Engineer: The target is a Roadblock/LAMTOR2 domain-containing protein from the Asgard group: MNNESINVTAEKLLQELMEKAGASDIVLTTEEGLPCCSVHEHKGSINVEGTAAMLIDTIRSISSLLALQSIDSQDNFRHMNIRTEQGSLLICRSDHFTMALKFKGQKARRAGLATQSAKRYLDEIEELFRIFF

The starting antibody Fv, numbered sequentially along each chain, is: VH: EVQLVQSGRGLVRPGGSLRLSCAASGFSFRVYPMSWVRQGPGMGLEWVSTIDSDGDETYYVDSVKGRFTISRDNSKDTLFLHMTSLRAEDTAVYYCAKLLVGQGGESLSTSWGQGTLVTVSS VL: DIVMTQSPSTLSASVGDRVTITCRASQSIGNNLAWYQQKPGKAPKLLMYKASSLYTGVPSRFSGSGSGTEFTLTISSLQTDDFATYYCQKSNIDTTTFGPGTKVEIK

Predicted structure:
């Protein structure tokens, strides 16, 4: 039997993006905070379930912050590039998914350049799930 | 934008050989299965062959088994169809297509190349 | 193996007409049925999947219905852009069958 399942295809998409963008880890999660899949340079390097849960909290916190900046706002971020002391974290959103890309060392300087690539991969993931869910 | 750009037309004699190519851009080629579909003059669409994303599994319509070989080079984002022992009934426009595949194996041809005319005649 | 048939083979219609095309499978395929549109000299385009779901960018005047062995594609108000040949398809990664096509022509 062919093993071209939706989850396997999504993992292959994330793997390709990780390699092209120079990310060390990518976590894809639903809008409900459940991890869909993740890819890593080194297994066990991050807490995937904790990452997925905190992405939901981040989305809610940013929505609340934006509501304070504007009356009648239901705005939220489409992407954020967070430069940290150890690297960078790029967070990109689509209609149904949130993707977090972690960058280490020198590659953290390029994290923002990966935004358009990450959005294209999110579009491919959106089509895949829309058709088969 | 998803694009599948195919090689130019081929003219061959019966018994001859030809290799078609299909260059992909605008999507993650190596993660999707690909197929070839042909259309004879004034005829409907006929599926020819399918290859999975890493090239490990291939499938063919019975009429081309043993004569045609589907392959892919994921480092160059290119799909191929190597045709041998060509017959007049292989004369057709050959299309490459990108597939989306579901859990039960259902597949959809979501993007198509422009087509390559292959003419097999004396 | 599964045989797909379509009716009619050719259909003449005017702009504004409601057009219905039928596809039949020789055995049940559930809702695993897609529709493609092809204009002369062009590659096919995906219109519908899972019998009734509209593919991205396809106008809402297209609709599909059916399950099991009988399926229909309907164009609610035919436009000039809709004169084309329409193919149904039952497709799995390891086997694929197209219907013979229905040509929609200007009356």
């Amino acid at each position: 039997m062919n093993n071209e399942s939706i989850n396997v295809t999504a993992e292959k998409l994330l793997q390709e993006l990780m390699e092209k963008a120079g990310a060390s880890d990518i976590v894809l999660t639903t809008e409900e905070g459940l991890p869909c899949c993740s890819v890593h340079e080194h297994k066990g390097s991050i807490n995937v379930e904790g990452t997925a849960a905190m992405l939901i909290d981040t989305i809610r916190s940013i929505s609340s912050l934006l509501a304070l900046q504007s009356i009648d706002s239901q705005d939220n971020f489409r992407h954020m590039n967070i430069r940290t002391e150890q690297g960078s974290l790029l967070i990109c959103r689509s209609d149904h998914f949130t993707m977090a890309l972690k960058f280490k060392g020198q590659k953290a300087r390029r994290a923002g350049l990966a935004t358009q690539s990450a959005k294209r991969y999110l579009d491919e993931i959106e089509e895949l799930f829309r058709i088969f869910f | 934008e998803v694009q599948l750009v195919q090689s130019g037309r081929g003219l061959v004699r019966p018994g001859g050989s030809l290799r078609l190519s299909c260059a992909a851009s605008g999507f993650s080629f190596r993660v999707y299965p690909m197929s070839w579909v042909r259309q004879g003059p004034g005829m409907g669409l006929e599926w020819v062959s399918t290859i999975d994303s890493d090239g490990d599994e291939t499938y063919y319509v019975d009429s081309v088994k043993g004569r045609f070989t589907i392959s892919r080079d994921n480092s160059k984002d290119t799909l191929f169809l190597h045709m041998t022992s060509l017959r007049a009934e292989d004369t057709a426009v050959y299309y490459c297509a990108k597939l989306l595949v579901g859990q039960g194996g259902e597949s959809l041809s979501t993007s198509w190349g422009q087509g390559t005319l292959v003419t097999v005649s004396s | 193996d599964i045989v797909m048939t379509q009716s009619p083979s050719t259909l003449s219609a005017s702009v504004g007409d409601r057009v219905t095309i039928t596809c039949r499978a020789s055995q049940s395929i559930g809702n695993n049925l897609a529709w493609y549109q092809q204009k002369p000299g062009k590659a096919p385009k995906l219109l519908m999947y899972k019998a009734s779901s509209l593919y991205t960018g396809v106008p809402s005047r297209f609709s599909g219905s059916g399950s099991g062995t009988e399926f229909t594609l309907t164009i609610s108000s035919l436009q000039t852009d809709d004169f084309a040949t329409y193919y149904c398809q039952k497709s799995n990664i390891d086997t694929t069958t197209f219907g013979p096509g229905t040509k929609v022509e200007i009356k």

Analyst: All structures and binding outcomes here are computed predictions, not measurements.

Engineer: What happens with VH S53->D + E57->K?

Analyst: Predicted binding is improved, and this becomes the parent sequence. In CDR-H2, VH S53 hydrogen-bonds to target E4 and K12, whereas aspartate forms a salt bridge with K12. VH position 57 has no steady contact either way, so the charge pair is the likelier cause, though it isn't tested alone.

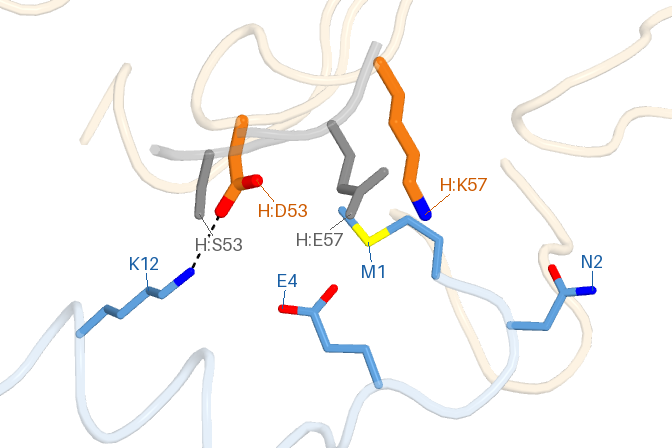
VH S53->D + E57->K near target M1, E4 and K12, with old side chains gray, new ones orange and target residues blue. These views use one predicted model apiece and draw its polar contacts as dashes; some don't hold up in repeat predictions, and the text doesn't count them.

Engineer: And VH Q103->N + VL N32->E?

Analyst: This improves predicted binding, so both mutations stay. In CDR-H3, VH Q103 only grazes target N2. The shorter asparagine hydrogen-bonds to the backbone of target S5 and I6 and rests against I6. That plausibly outweighs a hydrogen bond lost between VL K50 and the target I131 backbone. VL position 32 makes no lasting contact.

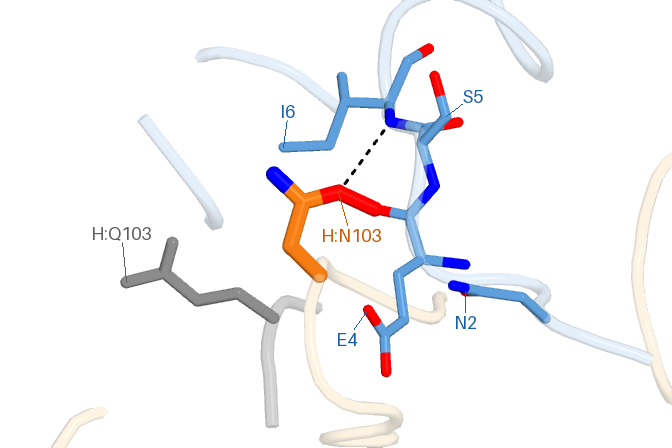
VH Q103->N beside target N2, E4, S5 and I6.

Engineer: How does VH R30->Y + L100->I fare?

Analyst: Predicted binding is greatly reduced, and the parent sequence stands. In CDR-H1, VH Y30 lies against target K12, giving up arginine's salt bridge with E16. In CDR-H3, VH I100 keeps target E127 and I131 but trades L128 and F132 for R130. The pose shifts, making some new contacts but breaking the VH D53 salt bridge and the VH N103 bond to target I6. Isoleucine's branching near the backbone may fit poorly, but either mutation could be responsible.

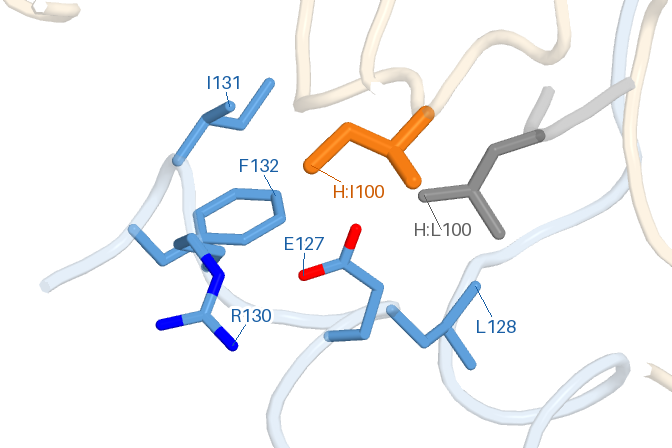
VH L100->I among target E127, L128, R130, I131 and F132.

Engineer: What about VH K57->E + N103->Q?

Analyst: These reversions sharply reduce predicted binding and are dropped. VH K57, which touches target M1 in the parent sequence, becomes a glutamate with no steady partner. VH Q103 leans on target S5 without asparagine's backbone hydrogen bonds, suggesting that the amide's reach matters.

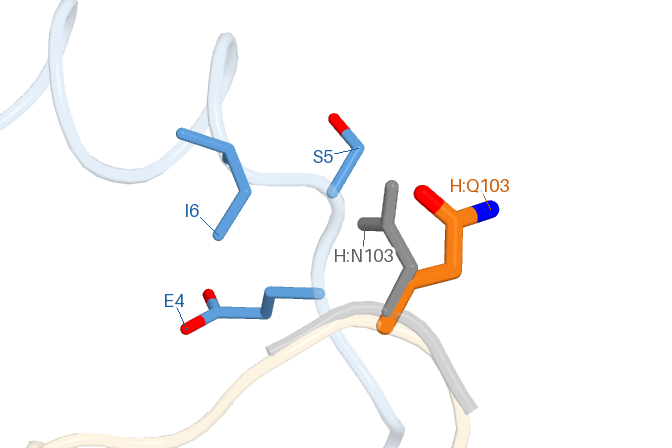
VH N103->Q beside target E4, S5 and I6.

Engineer: What comes of VH S28->N + K57->Y + G104->K + VL Y55->E?

Analyst: Predicted binding is much reduced, with no reliable pose, so the set is discarded. In the parent sequence, VH S28 in CDR-H1 hydrogen-bonds to target E16 and E124, and VH K57 touches M1. VL Y55 in CDR-L2 bonds to target E127 and covers I131, while VH G104 has no stable contact. A glutamate near target E127 could be repelled, but the mutations can't be separated.

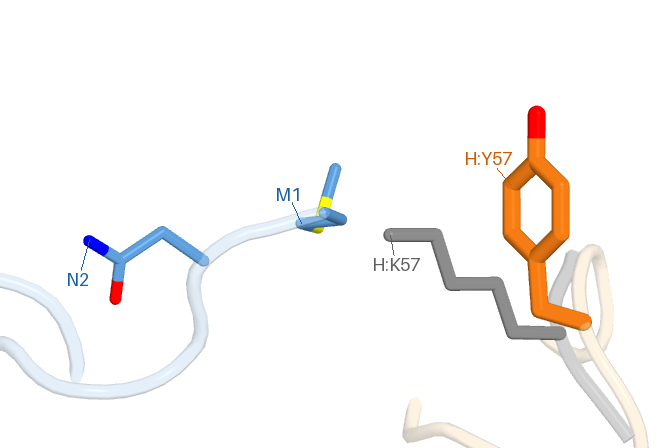
VH K57->Y, overlaid on the parent sequence's pose, near target M1 and N2.

Engineer: And VH G26->E + R30->S + Y32->L + VL Y49->V?

Analyst: Predicted binding is improved, making this the parent sequence. The contacts don't explain why. In CDR-H1, VH S30 loses the salt bridge and just brushes target E16, while VH L32 loses tyrosine's hydrogen bond to E124 and grazes T9. VH position 26 still skims target R120, and VL framework position 49 still meets I131. The two lost bonds appear dispensable here.

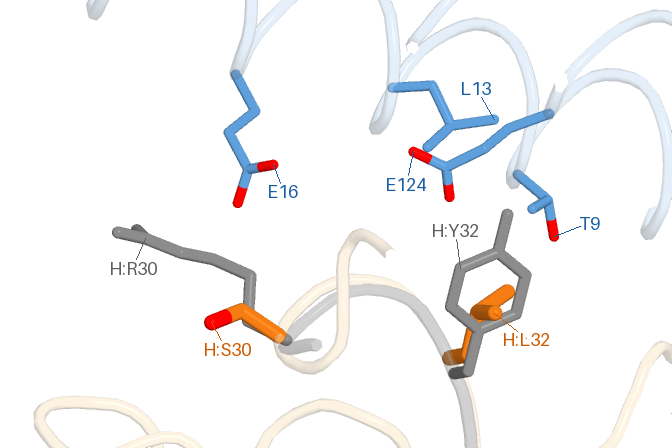
VH Y32->L + R30->S near target T9, L13, E16 and E124.

Engineer: What does VH L108->K + VL L54->D do?

Analyst: It greatly reduces predicted binding and leaves the pose uncertain, so neither is kept. VH L108 in CDR-H3 sits against target I131 and F132, whereas VL L54 has no steady contact. Placing a charge against that hydrophobic patch is probably costly.

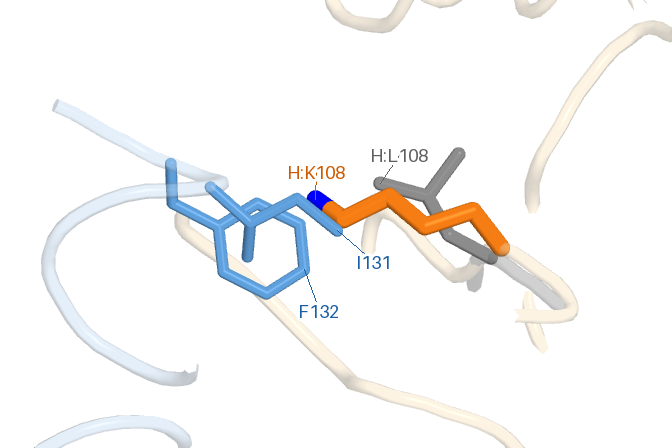
VH L108->K, overlaid on the parent sequence's pose, beside target I131 and F132.

Engineer: How about VH V31->K + K98->N + L108->F + VL Y55->D?

Analyst: Predicted binding is heavily reduced, no dependable pose emerges, and the parent sequence stays. Each mutation replaces a contact residue. VH V31 in CDR-H1 rests on target K12 and L13, where lysine could meet a like charge. VH K98 in CDR-H3 forms a salt bridge with target E127, which neutral asparagine cannot. VH L108 and VL Y55 both cover target I131.

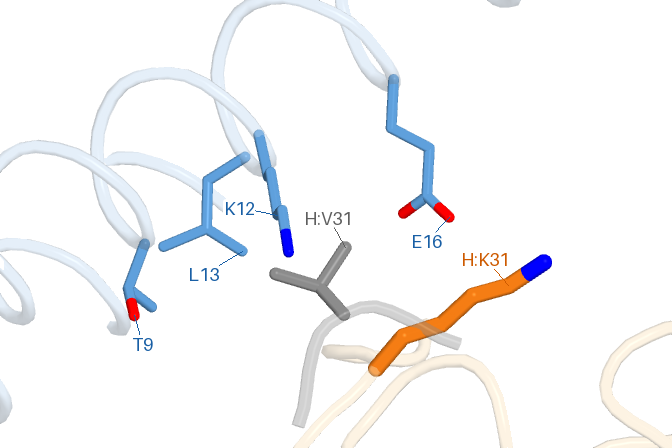
VH V31->K, overlaid on the parent sequence's pose, near target T9, K12, L13 and E16.

Engineer: And VH V101->L + L108->F?

Analyst: Again predicted binding is far reduced, without a trustworthy pose, and both are rejected. In CDR-H3, VH V101 lightly touches target S5, I6, L128 and F132, while VH L108 meets I131 and F132. Both replacements are hydrophobic but larger, so crowding is a possible cause.

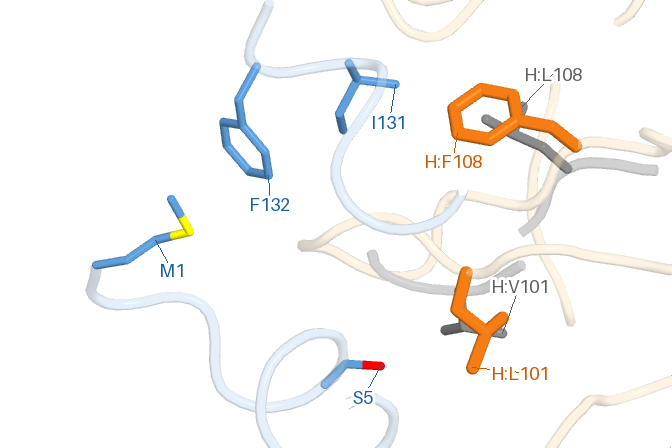
VH V101->L + L108->F near target M1, S5, I131 and F132.

Engineer: What follows from VH Y59->E + G105->K + VL L54->V + I93->P?

Analyst: A large reduction in predicted binding, with the pose unresolved, so nothing carries forward. None of the original residues steadily touches the target, so contacts give no explanation. Removing a glycine from CDR-H3 or adding a proline to CDR-L3 might alter loop shape.

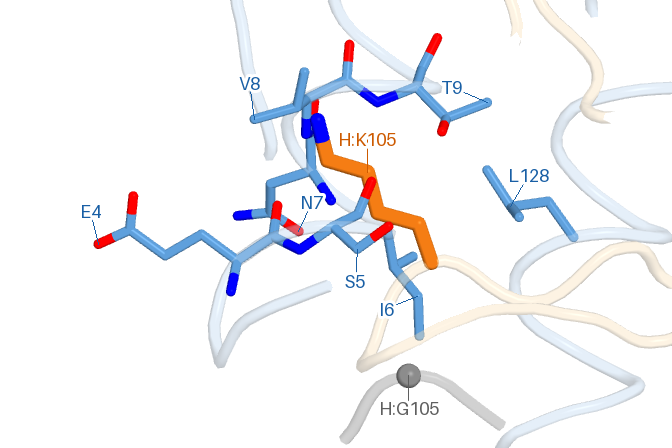
VH G105->K, overlaid on the parent sequence's pose, near target E4 through T9 and L128.

Engineer: What about VH S28->D + L100->Y?

Analyst: The pair is dropped, as predicted binding is strongly reduced and no convincing pose remains. Aspartate would put a negative charge where VH S28 hydrogen-bonds to target E16 and E124. Tyrosine may be too bulky for the place VH L100 occupies among target E127, L128, I131 and F132.

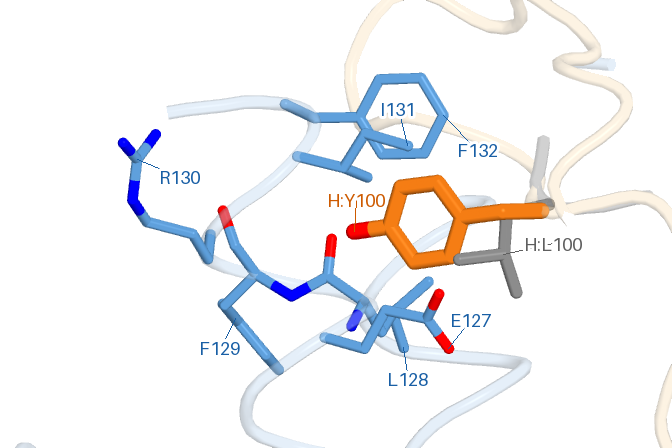
VH L100->Y, overlaid on the parent sequence's pose, beside target E127 through F132.

Engineer: And VH S109->A + VL T96->S?

Analyst: Predicted binding is essentially unchanged, so the parent sequence is retained. These CDR-H3 and CDR-L3 positions have no steady target contact before or after. VH S30 gains a hydrogen bond to target E16, without evident benefit.

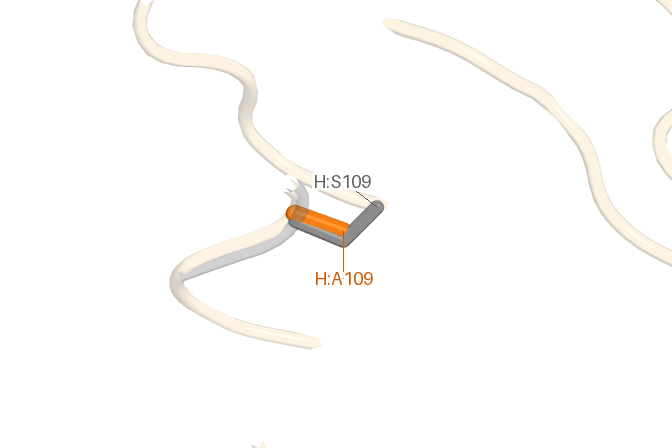
VH S109->A, with no target residue close enough to draw.

Engineer: How does VH F27->L + S30->Y + Y59->R + VL V49->I do?

Analyst: Predicted binding is markedly reduced, with no settled pose, and the set is abandoned. In the parent sequence, VH F27 skims target R120 and E124, VH S30 brushes E16, VL V49 meets I131, and VH Y59 has no regular partner. Both trials with VH Y30 fare badly, hinting that a ring fits poorly there, though neither isolates it.

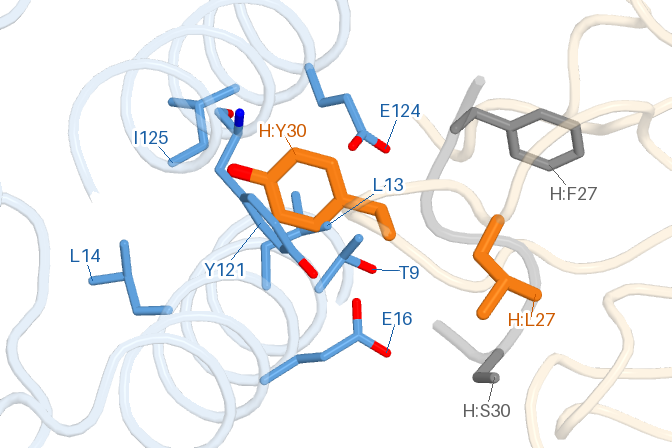
VH S30->Y + F27->L, overlaid on the parent sequence's pose, near target L13, E16, Y121 and E124.

Engineer: What about VH D54->E + G104->Q + VL Y55->I + T96->S?

Analyst: Here predicted binding is improved, giving a new parent sequence. VL I55 keeps the contact with target I131 but loses tyrosine's hydrogen bond to E127. Since variants with acids there fare badly, hydrophobic cover seems to matter more than that bond. VH position 104 goes from grazing target N2 to grazing M1, and the others make no steady contact, so the source of the gain is unclear.

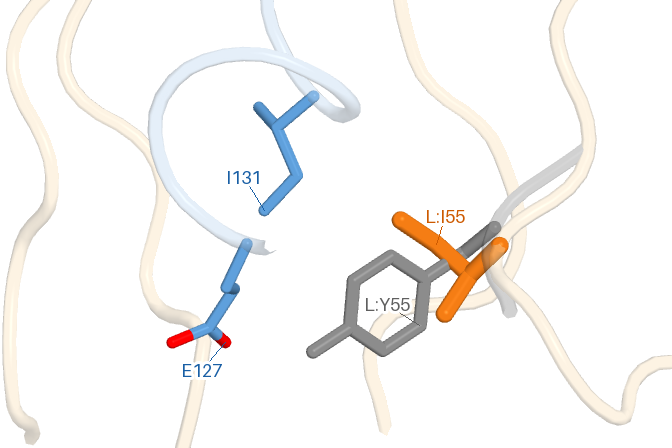
VL Y55->I beside target E127 and I131.

Engineer: And VH S28->N + N103->Q?

Analyst: Predicted binding is severely reduced and the pose becomes unreliable, so the parent sequence holds. VH S28 hydrogen-bonds to target E16 and E124, while VH N103 nestles against N3 and I6 and bonds to the S5 and I6 backbone. Both replacements stay polar but are longer, which may spoil the bond geometry.

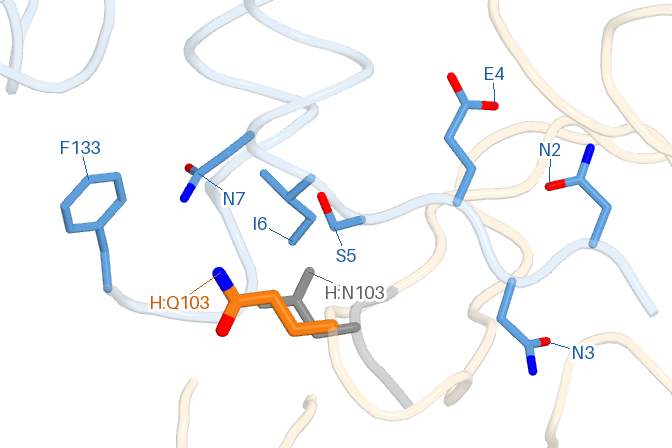
VH N103->Q near target N3, E4, S5 and I6.

Engineer: Which design is best overall?

Analyst: The one from trial 14, which also carries the mutations of trials 1, 2 and 6. It has a confident modelled interface and greatly improved predicted binding over the start: VH: EVQLVQSGRGLVRPGGSLRLSCAASEFSFSVLPMSWVRQGPGMGLEWVSTIDDEGDKTYYVDSVKGRFTISRDNSKDTLFLHMTSLRAEDTAVYYCAKLLVGNQGESLSTSWGQGTLVTVSS VL: DIVMTQSPSTLSASVGDRVTITCRASQSIGNELAWYQQKPGKAPKLLMVKASSLITGVPSRFSGSGSGTEFTLTISSLQTDDFATYYCQKSNIDTSTFGPGTKVEIK

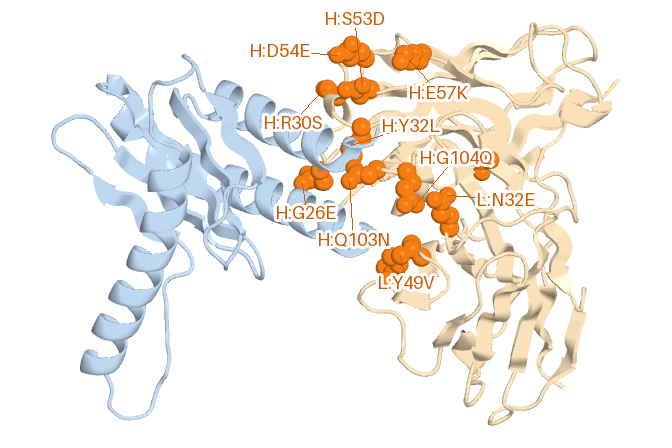
The final complex, with the target pale blue, the binder pale orange and side chains that differ from the start as orange spheres.

Engineer: What does this target want from a binder?

Analyst: The predictions favor aliphatic side chains on its C-terminal helix: VH L100 against target L128 and F132, VH L108 against F132, and VL I55 against I131. Around them, VH K98 pairs with target E127, VL T56 hydrogen-bonds to R130, and VL K50 bonds to the F132 backbone.

Along the N-terminal helix, they favor compact residues. VH N103 bonds to the backbone of target S5 and I6, VH V101 bonds to S5, VH V31 rests on K12 and L13, and acidic VH D53 pairs with K12. The small hydroxyl residue VH S28 links target E16 and E124.

They disfavor charges against the hydrophobic patch, acids facing the target's glutamates, tyrosine at VH position 30, and larger side chains at VH positions 28, 100, 101, 103 and 108. Every trial combines mutations, so these single-position preferences remain inferences.